Target, an M67 family metallopeptidase from unclassified Euryarchaeota: MKEEPERDREASRPGDATSVQITKSVVEAIKRHGRETYPDEGCGFLLGPDATPRRIDEFRAARNIEAEDRDMRYRVDPAETLGLTKELSGSGREILGFYHSHPDHPARPSVTDLDRGFTWYTYVIVAVEKGRPVDLRAWSLDDRDGRRTFREVEIELV

Starting binder, a 120-residue nanobody (VHH): QVQLQESGGGLVQAGGSLRLSCAASGSPDVLFMFGWYRQAPGKQRELLASIILVDRTNYADSVKDRFTISRDNAKNTVYLQINSLKPEDTAVYYCNSSDGFFFGGSDEYWGQGTQVTVSS

Structure prediction before any mutation:
């Protein structure tokens, strides 16, 4: 018996986009959060409508529940993610991506993170040097060339 | 500790189908991502399909038209329907799960694998 595929979700994938729209208020909220959580890694959810071009217009902070090495690691309580997903159900809004901060490290995913990302989401990393946000970059997982790599995505402030 | 157990593998003729199962036990109550991988002898392990949260799926281009991942939340079980099998699909198939989808900071869990052998 044939299982039903999830075709509609795959057809709306924005993985080929070279840019993502992010509102100024979200960028400022992310920077503030990264500053406030320093020297721990901060993390959170990036929300908006499921639309093309992708537009991130809301930020929801998440708690870093990592017990050790919180300045180099983060973990989001799965109950927060599930709860947010249920809240958004039927609203026309989605989790479009994720943010985390890098205290005293560049705004780039590590090589070891290549196997953990998902192609549909936008990943925003903010570098916070000595408590100051100094760089903010967006990334998407690209798996079209027979390998999985993170590709930088241009941020269009709106 | 979370444990994953694959089943449903076996010997099948080319053109046939199998349904692989991955049962999760040992808590936690919520695993956000399940993935199916395969590894043929001498090859690197390859991601075939994933299901994230309730229903967001992703597939490798090589299997997109033939494989379907699905989830039964009541049984805490994930399935991979593998159709139109070819000899090159012969491999050990592994289930993987994670309790997060951010970079770093999430635990990963792997099953022991189930063998799929496709004869011509």
């Amino acid at each position: 018996m044939k299982e039903e595929p999830e075709r509609d979700r795959e057809a709306s994938r924005p993985g080929d986009a070279t840019s993502v729209q992010i509102t100024k208020s979200v960028v400022e909220a992310i920077k503030r959060h990264g500053r406030e959580t320093y020297p721990d890694e901060g993390c959170g959810f990036l929300l908006g409508p499921d639309a093309t071009p992708r537009r991130i217009d809301e930020f929801r902070a998440a708690r870093n529940i990592e017990a050790e090495d919180r300045d180099m690691r983060y973990r989001v309580d799965p109950a927060e993610t599930l709860g947010l997903t249920k809240e958004l159900s039927g609203s026309g809004r989605e989790i479009l991506g994720f943010y985390h901060s890098h205290p005293d490290h560049p705004a780039r995913p590590s090589v070891t993170d290549l196997d953990r990302g998902f192609t549909w989401y936008t990943y925003v990393i903010v570098a916070v040097e000595k408590g100051r946000p100094v760089d903010l970059r967006a990334w998407s997982l690209d798996d079209r060339d027979g390998r999985r790599t993170f590709r930088e995505v241009e941020i269009e402030l709106v | 500790q979370v444990q994953l157990q694959e089943s449903g593998g076996g010997l099948v003729q080319a053109g046939g189908s199998l349904r692989l199962s991955c049962a999760a036990s040992g808590s936690p109550d919520v695993l956000f991502m399940f993935g199916w991988y395969r590894q043929a002898p001498g090859k690197q392990r390859e991601l075939l399909a994933s299901i994230i949260l309730v229903d967001r799926t992703n597939y490798a281009d090589s299997v997109k038209d033939r494989f379907t991942i699905s989830r039964d939340n009541a049984k805490n079980t994930v399935y991979l329907q593998i159709n139109s099998l070819k000899p090159e699909d012969t491999a050990v198939y592994y289930c993987n799960s994670s309790d997060g989808f951010f970079f770093g900071g999430s635990d990963e869990y792997w099953g022991q694998g189930t063998q799929v052998t496709v004869s011509s």

The site on the target included strand residues such as F45, F98, H100 and Y123, helix residues such as P78, D113 and R116, and loop stretches at R73 to V76 and G117 to Y121. Nothing here was measured in a lab: structures and binding effects alike were computational predictions.

Numbering runs sequentially along each chain, without an antibody scheme. Every mutation was in the binder and was made on the running best. That was initially the starting sequence, which could not be placed reliably on the target.

## Round 1: D55E and N58Y

In CDR2, D55E lengthened an acidic side chain and N58Y replaced a small amide with an aromatic ring. Neither original residue had known partners. The pair was predicted to leave binding about unchanged. The placement stayed uncertain, so there were no contacts to interpret, and neither mutation was kept.

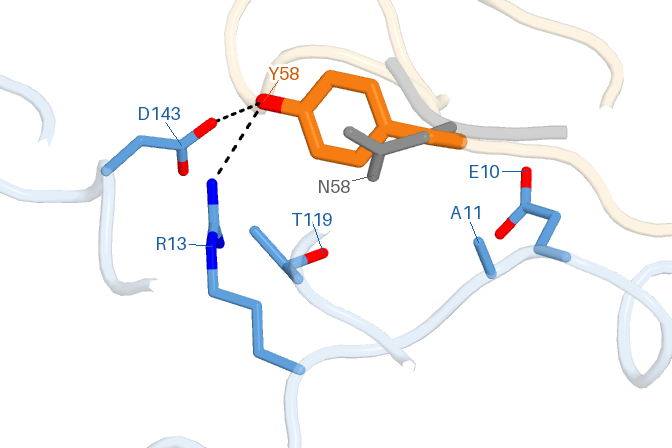
N58Y near target E10, R13, T119 and D143, with the old side chain in gray, the new one in orange and target residues in blue. These views use one predicted model apiece and draw its polar contacts as dashes; the text follows the consensus of the predictions, so the two can differ.

## Round 2: D107M

D107M swapped a CDR3 aspartate, also without assignable contacts, for a flexible, uncharged methionine. What it produced was tighter predicted binding, and it became the running best.

The binder now had a credible pose, although M107 only grazed target R75, too little to explain the gain. Removing the charge may have favored a CDR3 shape that fitted the site.

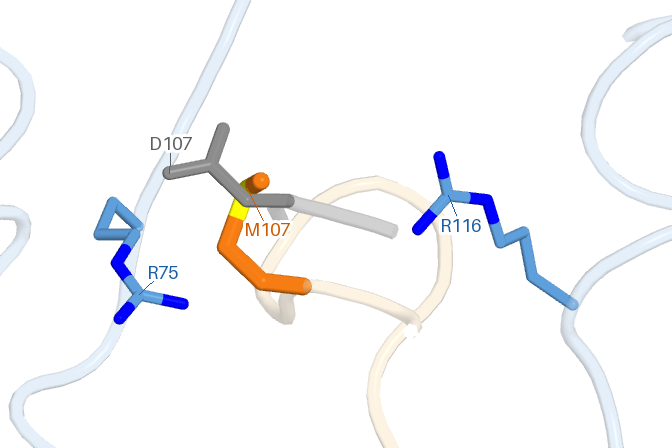
D107M with target R75 and R116.

## Round 3: D55E and F103H

D55E lengthened a residue that now formed a salt bridge with target R9. F103H altered a CDR3 ring that sat against target H100, P109, D113, G117, Y123 and F150, with a backbone hydrogen bond to Y74. With both, the binder ended up binding far worse in the prediction.

The pose was no longer trustworthy. Histidine is more polar than phenylalanine and may have suited that partly aromatic pocket poorly, but D55E could have contributed.

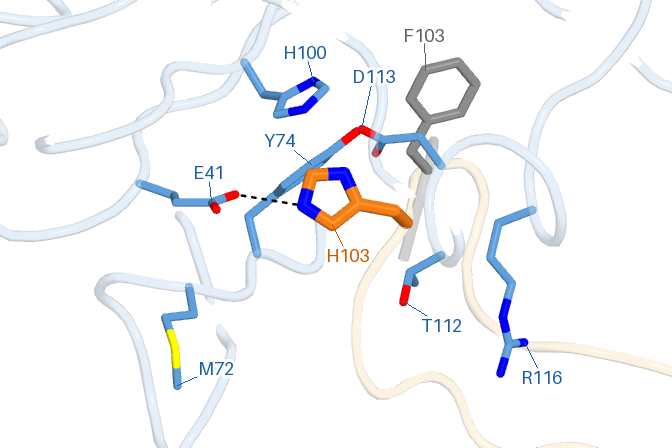
F103H among target Y74, H100, D113 and R116.

## Round 4: F101L

F101L trimmed a CDR3 side chain that lay against target T81, F98, F118 and Y121, with a backbone hydrogen bond to Y123. If tested, it would be expected to come out about level with the running best.

L101 retained only the contacts with target F98 and F118, suggesting that a smaller hydrophobic group covered what mattered. The running best kept F101.

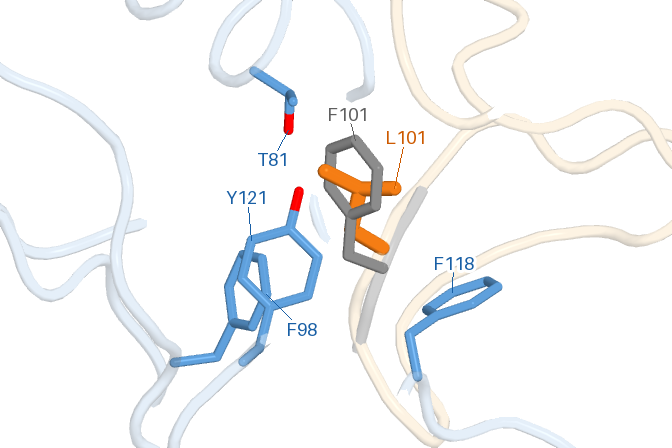
F101L beside target T81, F98, F118 and Y121.

## Round 5: M33L and F103H

M33L put a branched side chain in CDR1, where methionine rested on target F118. F103H again placed histidine where phenylalanine met target H100, Y123 and F150. The predicted effect on the binder's hold was a loosening.

No dependable pose emerged. Both variants carrying F103H had now lost ground, which cast suspicion on it, though it was never tried alone.

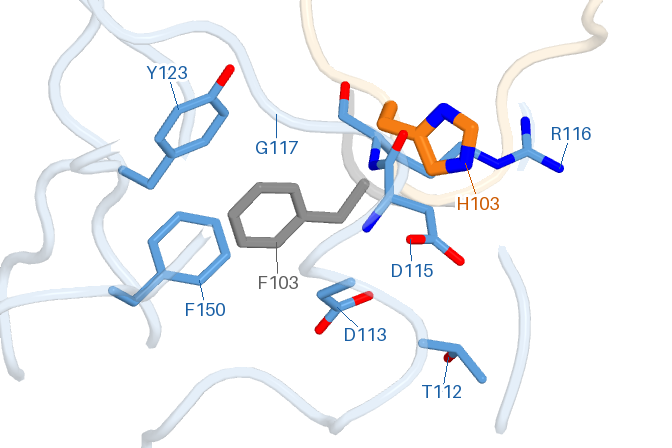
F103H, laid onto the earlier design's pose, with target D113, R116, Y123 and F150.

## Round 6: Y59F

Y59F removed the hydroxyl from a CDR2 tyrosine that just brushed target E10. One would expect this variant to bind more weakly than the running best.

Its placement became uncertain, which so slight a contact did not explain. The hydroxyl may have supported the nanobody's own structure.

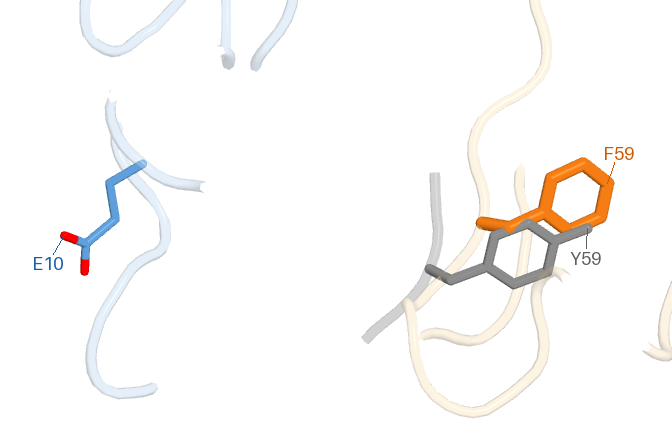
Y59F next to target E10.

## Round 7: G105D

G105D added an acidic side chain to a CDR3 glycine whose backbone hydrogen-bonded to that of target V76. Against the running best, it was predicted to make a poorer binder.

The model could not settle on a pose. Glycine allows backbone angles that other residues resist, so the loop, in this sequence context, may have struggled to accommodate aspartate.

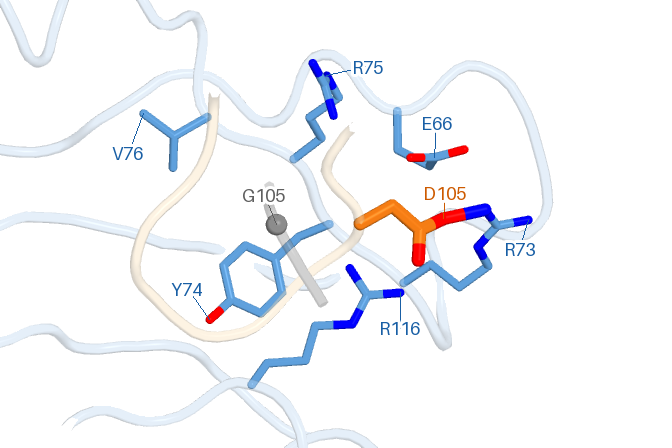
G105D with target E66, R73, V76 and R116.

## Round 8: D55Q and F101M

D55Q removed the charge that paired with target R9, while F101M put a flexible chain in place of the ring against target T81, F98, F118 and Y121. Together they gave weaker predicted binding.

No reliable contacts could be read. Leucine had been tolerated at binder position 101, so the lost charge was a plausible cause, but methionine might also have fitted less well.

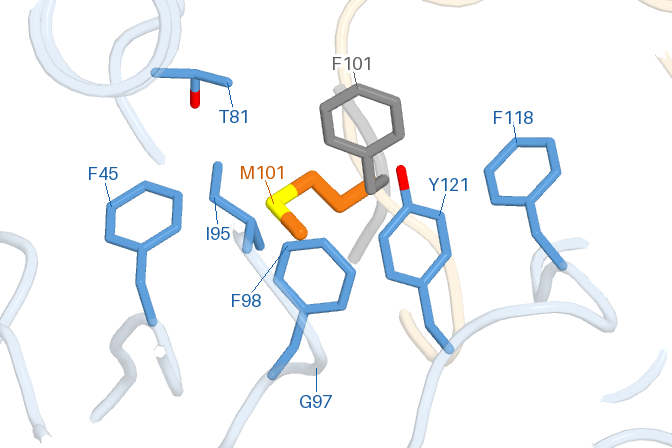
F101M, laid onto the earlier design's pose, near target T81, F98, F118 and Y121.

## Round 9: F102A

F102A cut a CDR3 phenylalanine back to a methyl group. Its ring had nestled against target G44, F45, Y74, V76 and F98. The binder ended up with worse computed binding.

It also lost its defined pose. Alanine probably left this hydrophobic pocket largely empty, and as a lone mutation it gave direct evidence that the F102 side chain mattered.

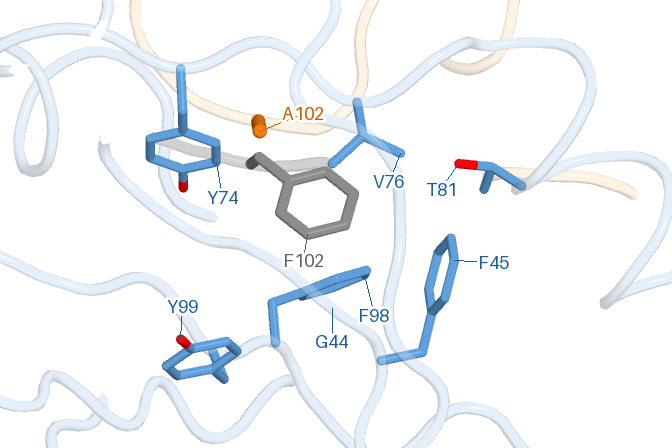
F102A among target G44, F45, Y74, V76 and F98.

## Round 10: V54L, G100N and G105D

V54L enlarged a CDR2 residue with no consistent target contact. In CDR3, G100N replaced a glycine that skimmed target F118, and G105D replaced the one bonded to the target V76 backbone. If tested, this variant would be expected to finish ahead of the running best, so all three were carried forward.

D105 formed salt bridges with target R73 and R116 and backbone hydrogen bonds with Y74 and R75, despite lying against the like-charged E66. Binder G104 took over the Y74 hydrogen bond from F103, which now engaged target R116. L54 and N100 had no lasting contacts.

G105D alone had been unfavorable, so context mattered. N100 may have helped the loop present the aspartate to the arginines, but no variant separated it from V54L.

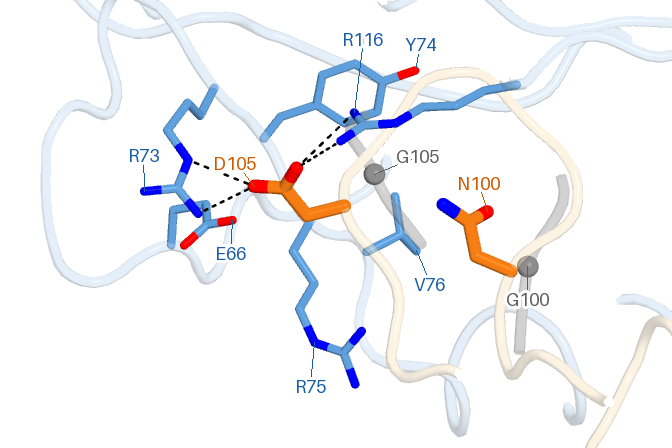
G105D and G100N with target E66, R73, Y74, R75 and R116.

## Round 11: F101L and F103L

F101L replaced the ring lying on target T81, F98, F118 and Y121. F103L replaced the one against target Y74, H100, D113, R116, G117, Y123 and F150. The predicted effect was a tighter hold, and this became the running best.

L101 packed against target F98, F118 and Y121, and its backbone bonded to Y123. L103 retained most of the old packing, with backbone hydrogen bonds to target Y74 and R116. Binder N100 gained a hydrogen bond to the target V76 backbone, and F102 picked up target G44 and F45.

Smaller hydrophobic neighbors may have let F102 seat more fully. F101L had been neutral on an earlier background, but that did not establish F103L as the sole cause.

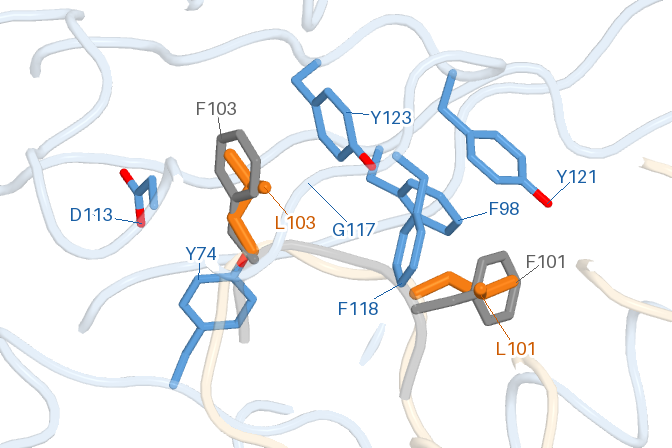
F103L and F101L with target Y74, F98, D113, F118 and Y123.

## Round 12: N58D and M107D

N58D charged a CDR2 residue that hydrogen-bonded to target R13 and D143. M107D restored the original aspartate where methionine grazed target R75. One would expect the pair to bind more weakly than the running best.

D58 made a salt bridge with target R13 and a hydrogen bond to T119, while D107 paired with target R75. However, D58 no longer bonded to the acidic target D143, and the N100 and L101 hydrogen bonds vanished. The new salt bridges apparently did not repay those losses, consistent with the preference for methionine in round 2.

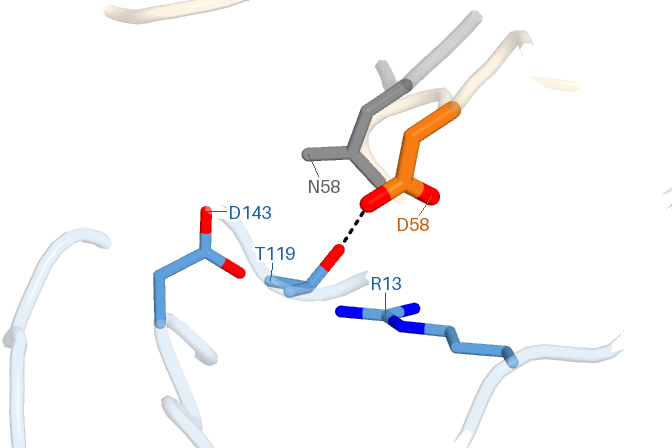
N58D beside target R13, T119 and D143.

## Round 13: L103G

L103G removed the side chain packed against target H100, D113, R116, Y123 and F150. It was predicted to leave a poorer binder than the running best.

G103 made only glancing contact with target Y74 and R116. Binder N100 switched its hydrogen bond from target V76 to R116, L101 lost target F118, and I52 lost target Y121. An empty pocket and a floppier loop were the likely costs.

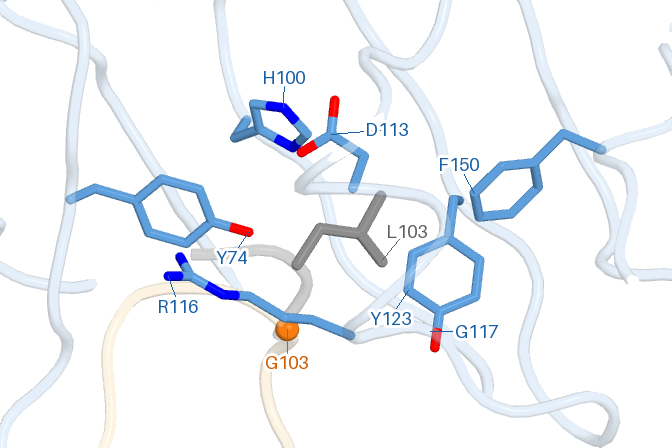
L103G among target Y74, H100, D113, R116, Y123 and F150.

## Round 14: D99I and N100Q

D99I removed a CDR3 acid that formed a salt bridge with target R75 and leaned on P78. N100Q lengthened the amide bonded to the target V76 backbone. The result was much weaker predicted binding.

Both new residues only skimmed the target, and hydrogen bonds from binder N58, L101 and L103 disappeared too. Charge and short reach probably helped position the loop, though the two effects could not be separated.

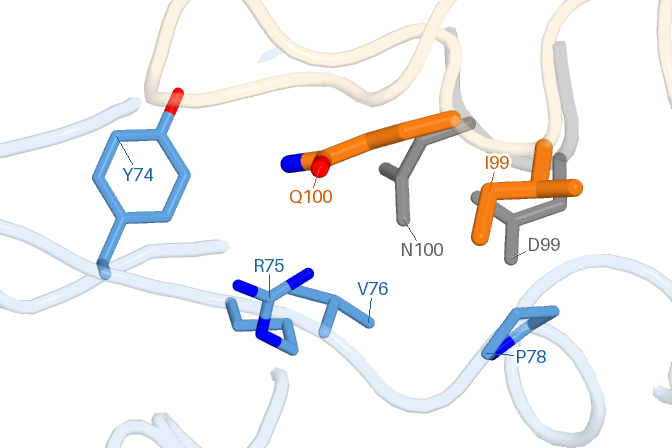
N100Q and D99I near target R75, V76 and P78.

## Round 15: D99K, N100Y and L103M

D99K reversed the charge paired with target R75, N100Y put a ring in place of the amide bonded to target V76, and L103M altered the leucine against target H100, Y123 and F150. The binder ended up binding far worse in the model.

The pose shifted, and K99 barely reached target P78. Y100 hydrogen-bonded to target R75, M103 still occupied the pocket, and binder E108 paired with target R116, but N58 and G104 lost hydrogen bonds. Putting lysine by an arginine was a plausible culprit, though it was not isolated.

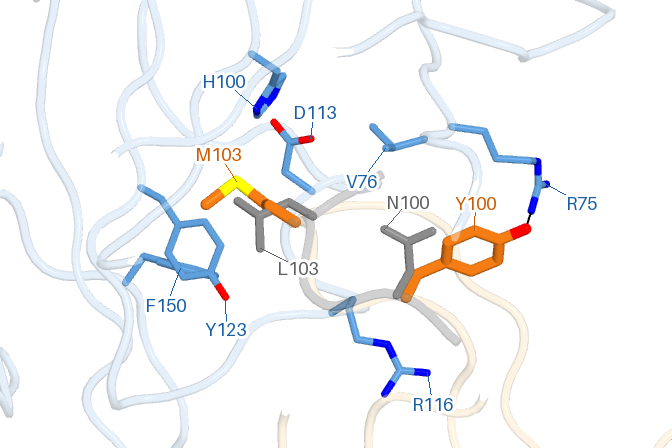
L103M and N100Y with target R75, V76, H100, Y123 and F150.

## Round 16: D29L, R56N and G104E

D29L changed a CDR1 residue that brushed target L82. R56N shortened a CDR2 arginine that paired with target E94, lay on W120 and hydrogen-bonded to Y121. G104E replaced the glycine whose backbone bonded to target Y74. If tested, the variant would be expected to fall far behind the running best.

No convincing pose remained. Asparagine lacks arginine's reach and charge, and glutamate may have crowded the loop, so either could have been responsible, with D29L's role unknown.

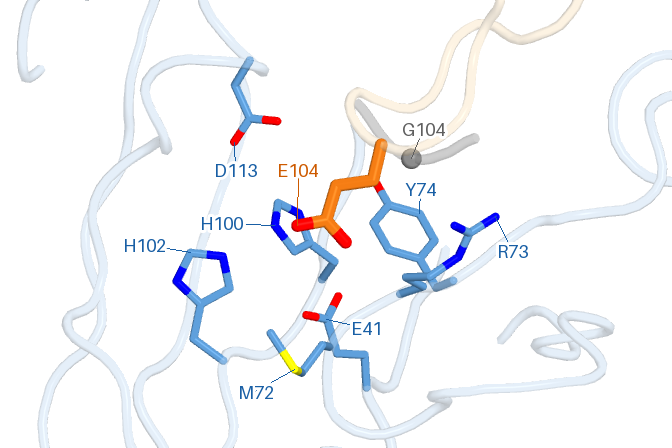
G104E near target E41, Y74, H100, H102 and D113.

## Round 17: F32V, F102L and D105N

F32V shrank a CDR1 ring resting on target P78, T81 and L82. F102L shrank the one in the target F45 and F98 pocket, and D105N neutralized the partner of target R73 and R116. The predicted effect was a looser hold.

V32 reached only target L82, and L102 lost target G44 and F45. N105 hydrogen-bonded to target E66 and R116 but gave up the salt bridges. Relieving the repulsion with E66 apparently could not offset the combined losses.

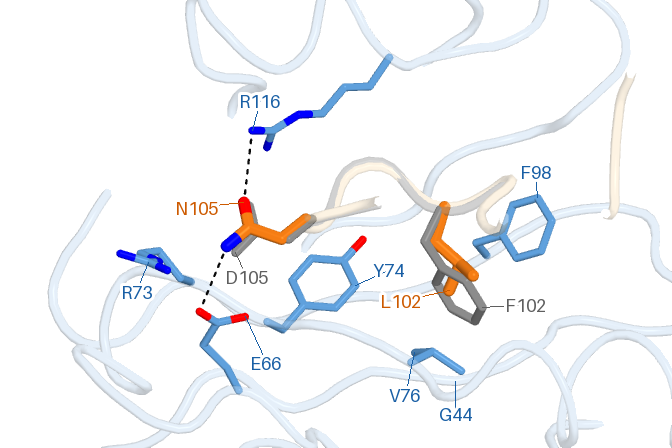
F102L and D105N with target G44, E66, R73, F98 and R116.

## The overall best and what the predictions favored

The round 11 design was the overall best, carrying V54L, G100N, F101L, F103L, G105D and D107M. It had a confidently modelled interface and far better predicted binding than the start.

Final sequence: QVQLQESGGGLVQAGGSLRLSCAASGSPDVLFMFGWYRQAPGKQRELLASIILLDRTNYADSVKDRFTISRDNAKNTVYLQINSLKPEDTAVYYCNSSDNLFLGDSMEYWGQGTQVTVSS

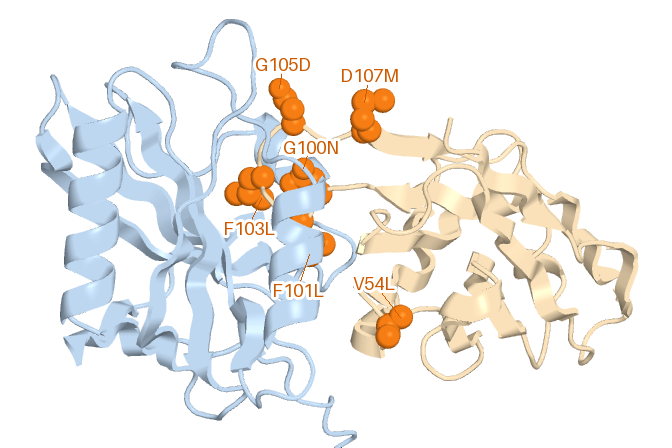
The final complex, with the target in pale blue, the binder in pale orange and side chains that differ from the start as orange spheres.

The predictions favored a hydrophobic CDR3 core: phenylalanine at binder position 102 against target F45, Y74 and F98, flanked by leucine at 101 against target F118 and leucine at 103 against target H100, Y123 and F150. Around it, they favored binder D99 facing target R75, a short amide at 100, glycine at 104 and uncharged methionine at 107. Aspartate at 105 suited target R73 and R116, but helped only as part of the round 10 combination.

Outside CDR3, binder F32, M33 and I52 supplied hydrophobic packing, while R56 and N58 supplied polar contacts. Their individual importance was less certain, because they were changed only in combinations or not at all.

The predictions argued against emptying the pockets at binder positions 102 and 103 or removing the Y59 hydroxyl and, more tentatively, against histidine at 103 or losing the acid at 99. Extra salt bridges were not favored when they came at the expense of the loop's existing hydrogen bonds.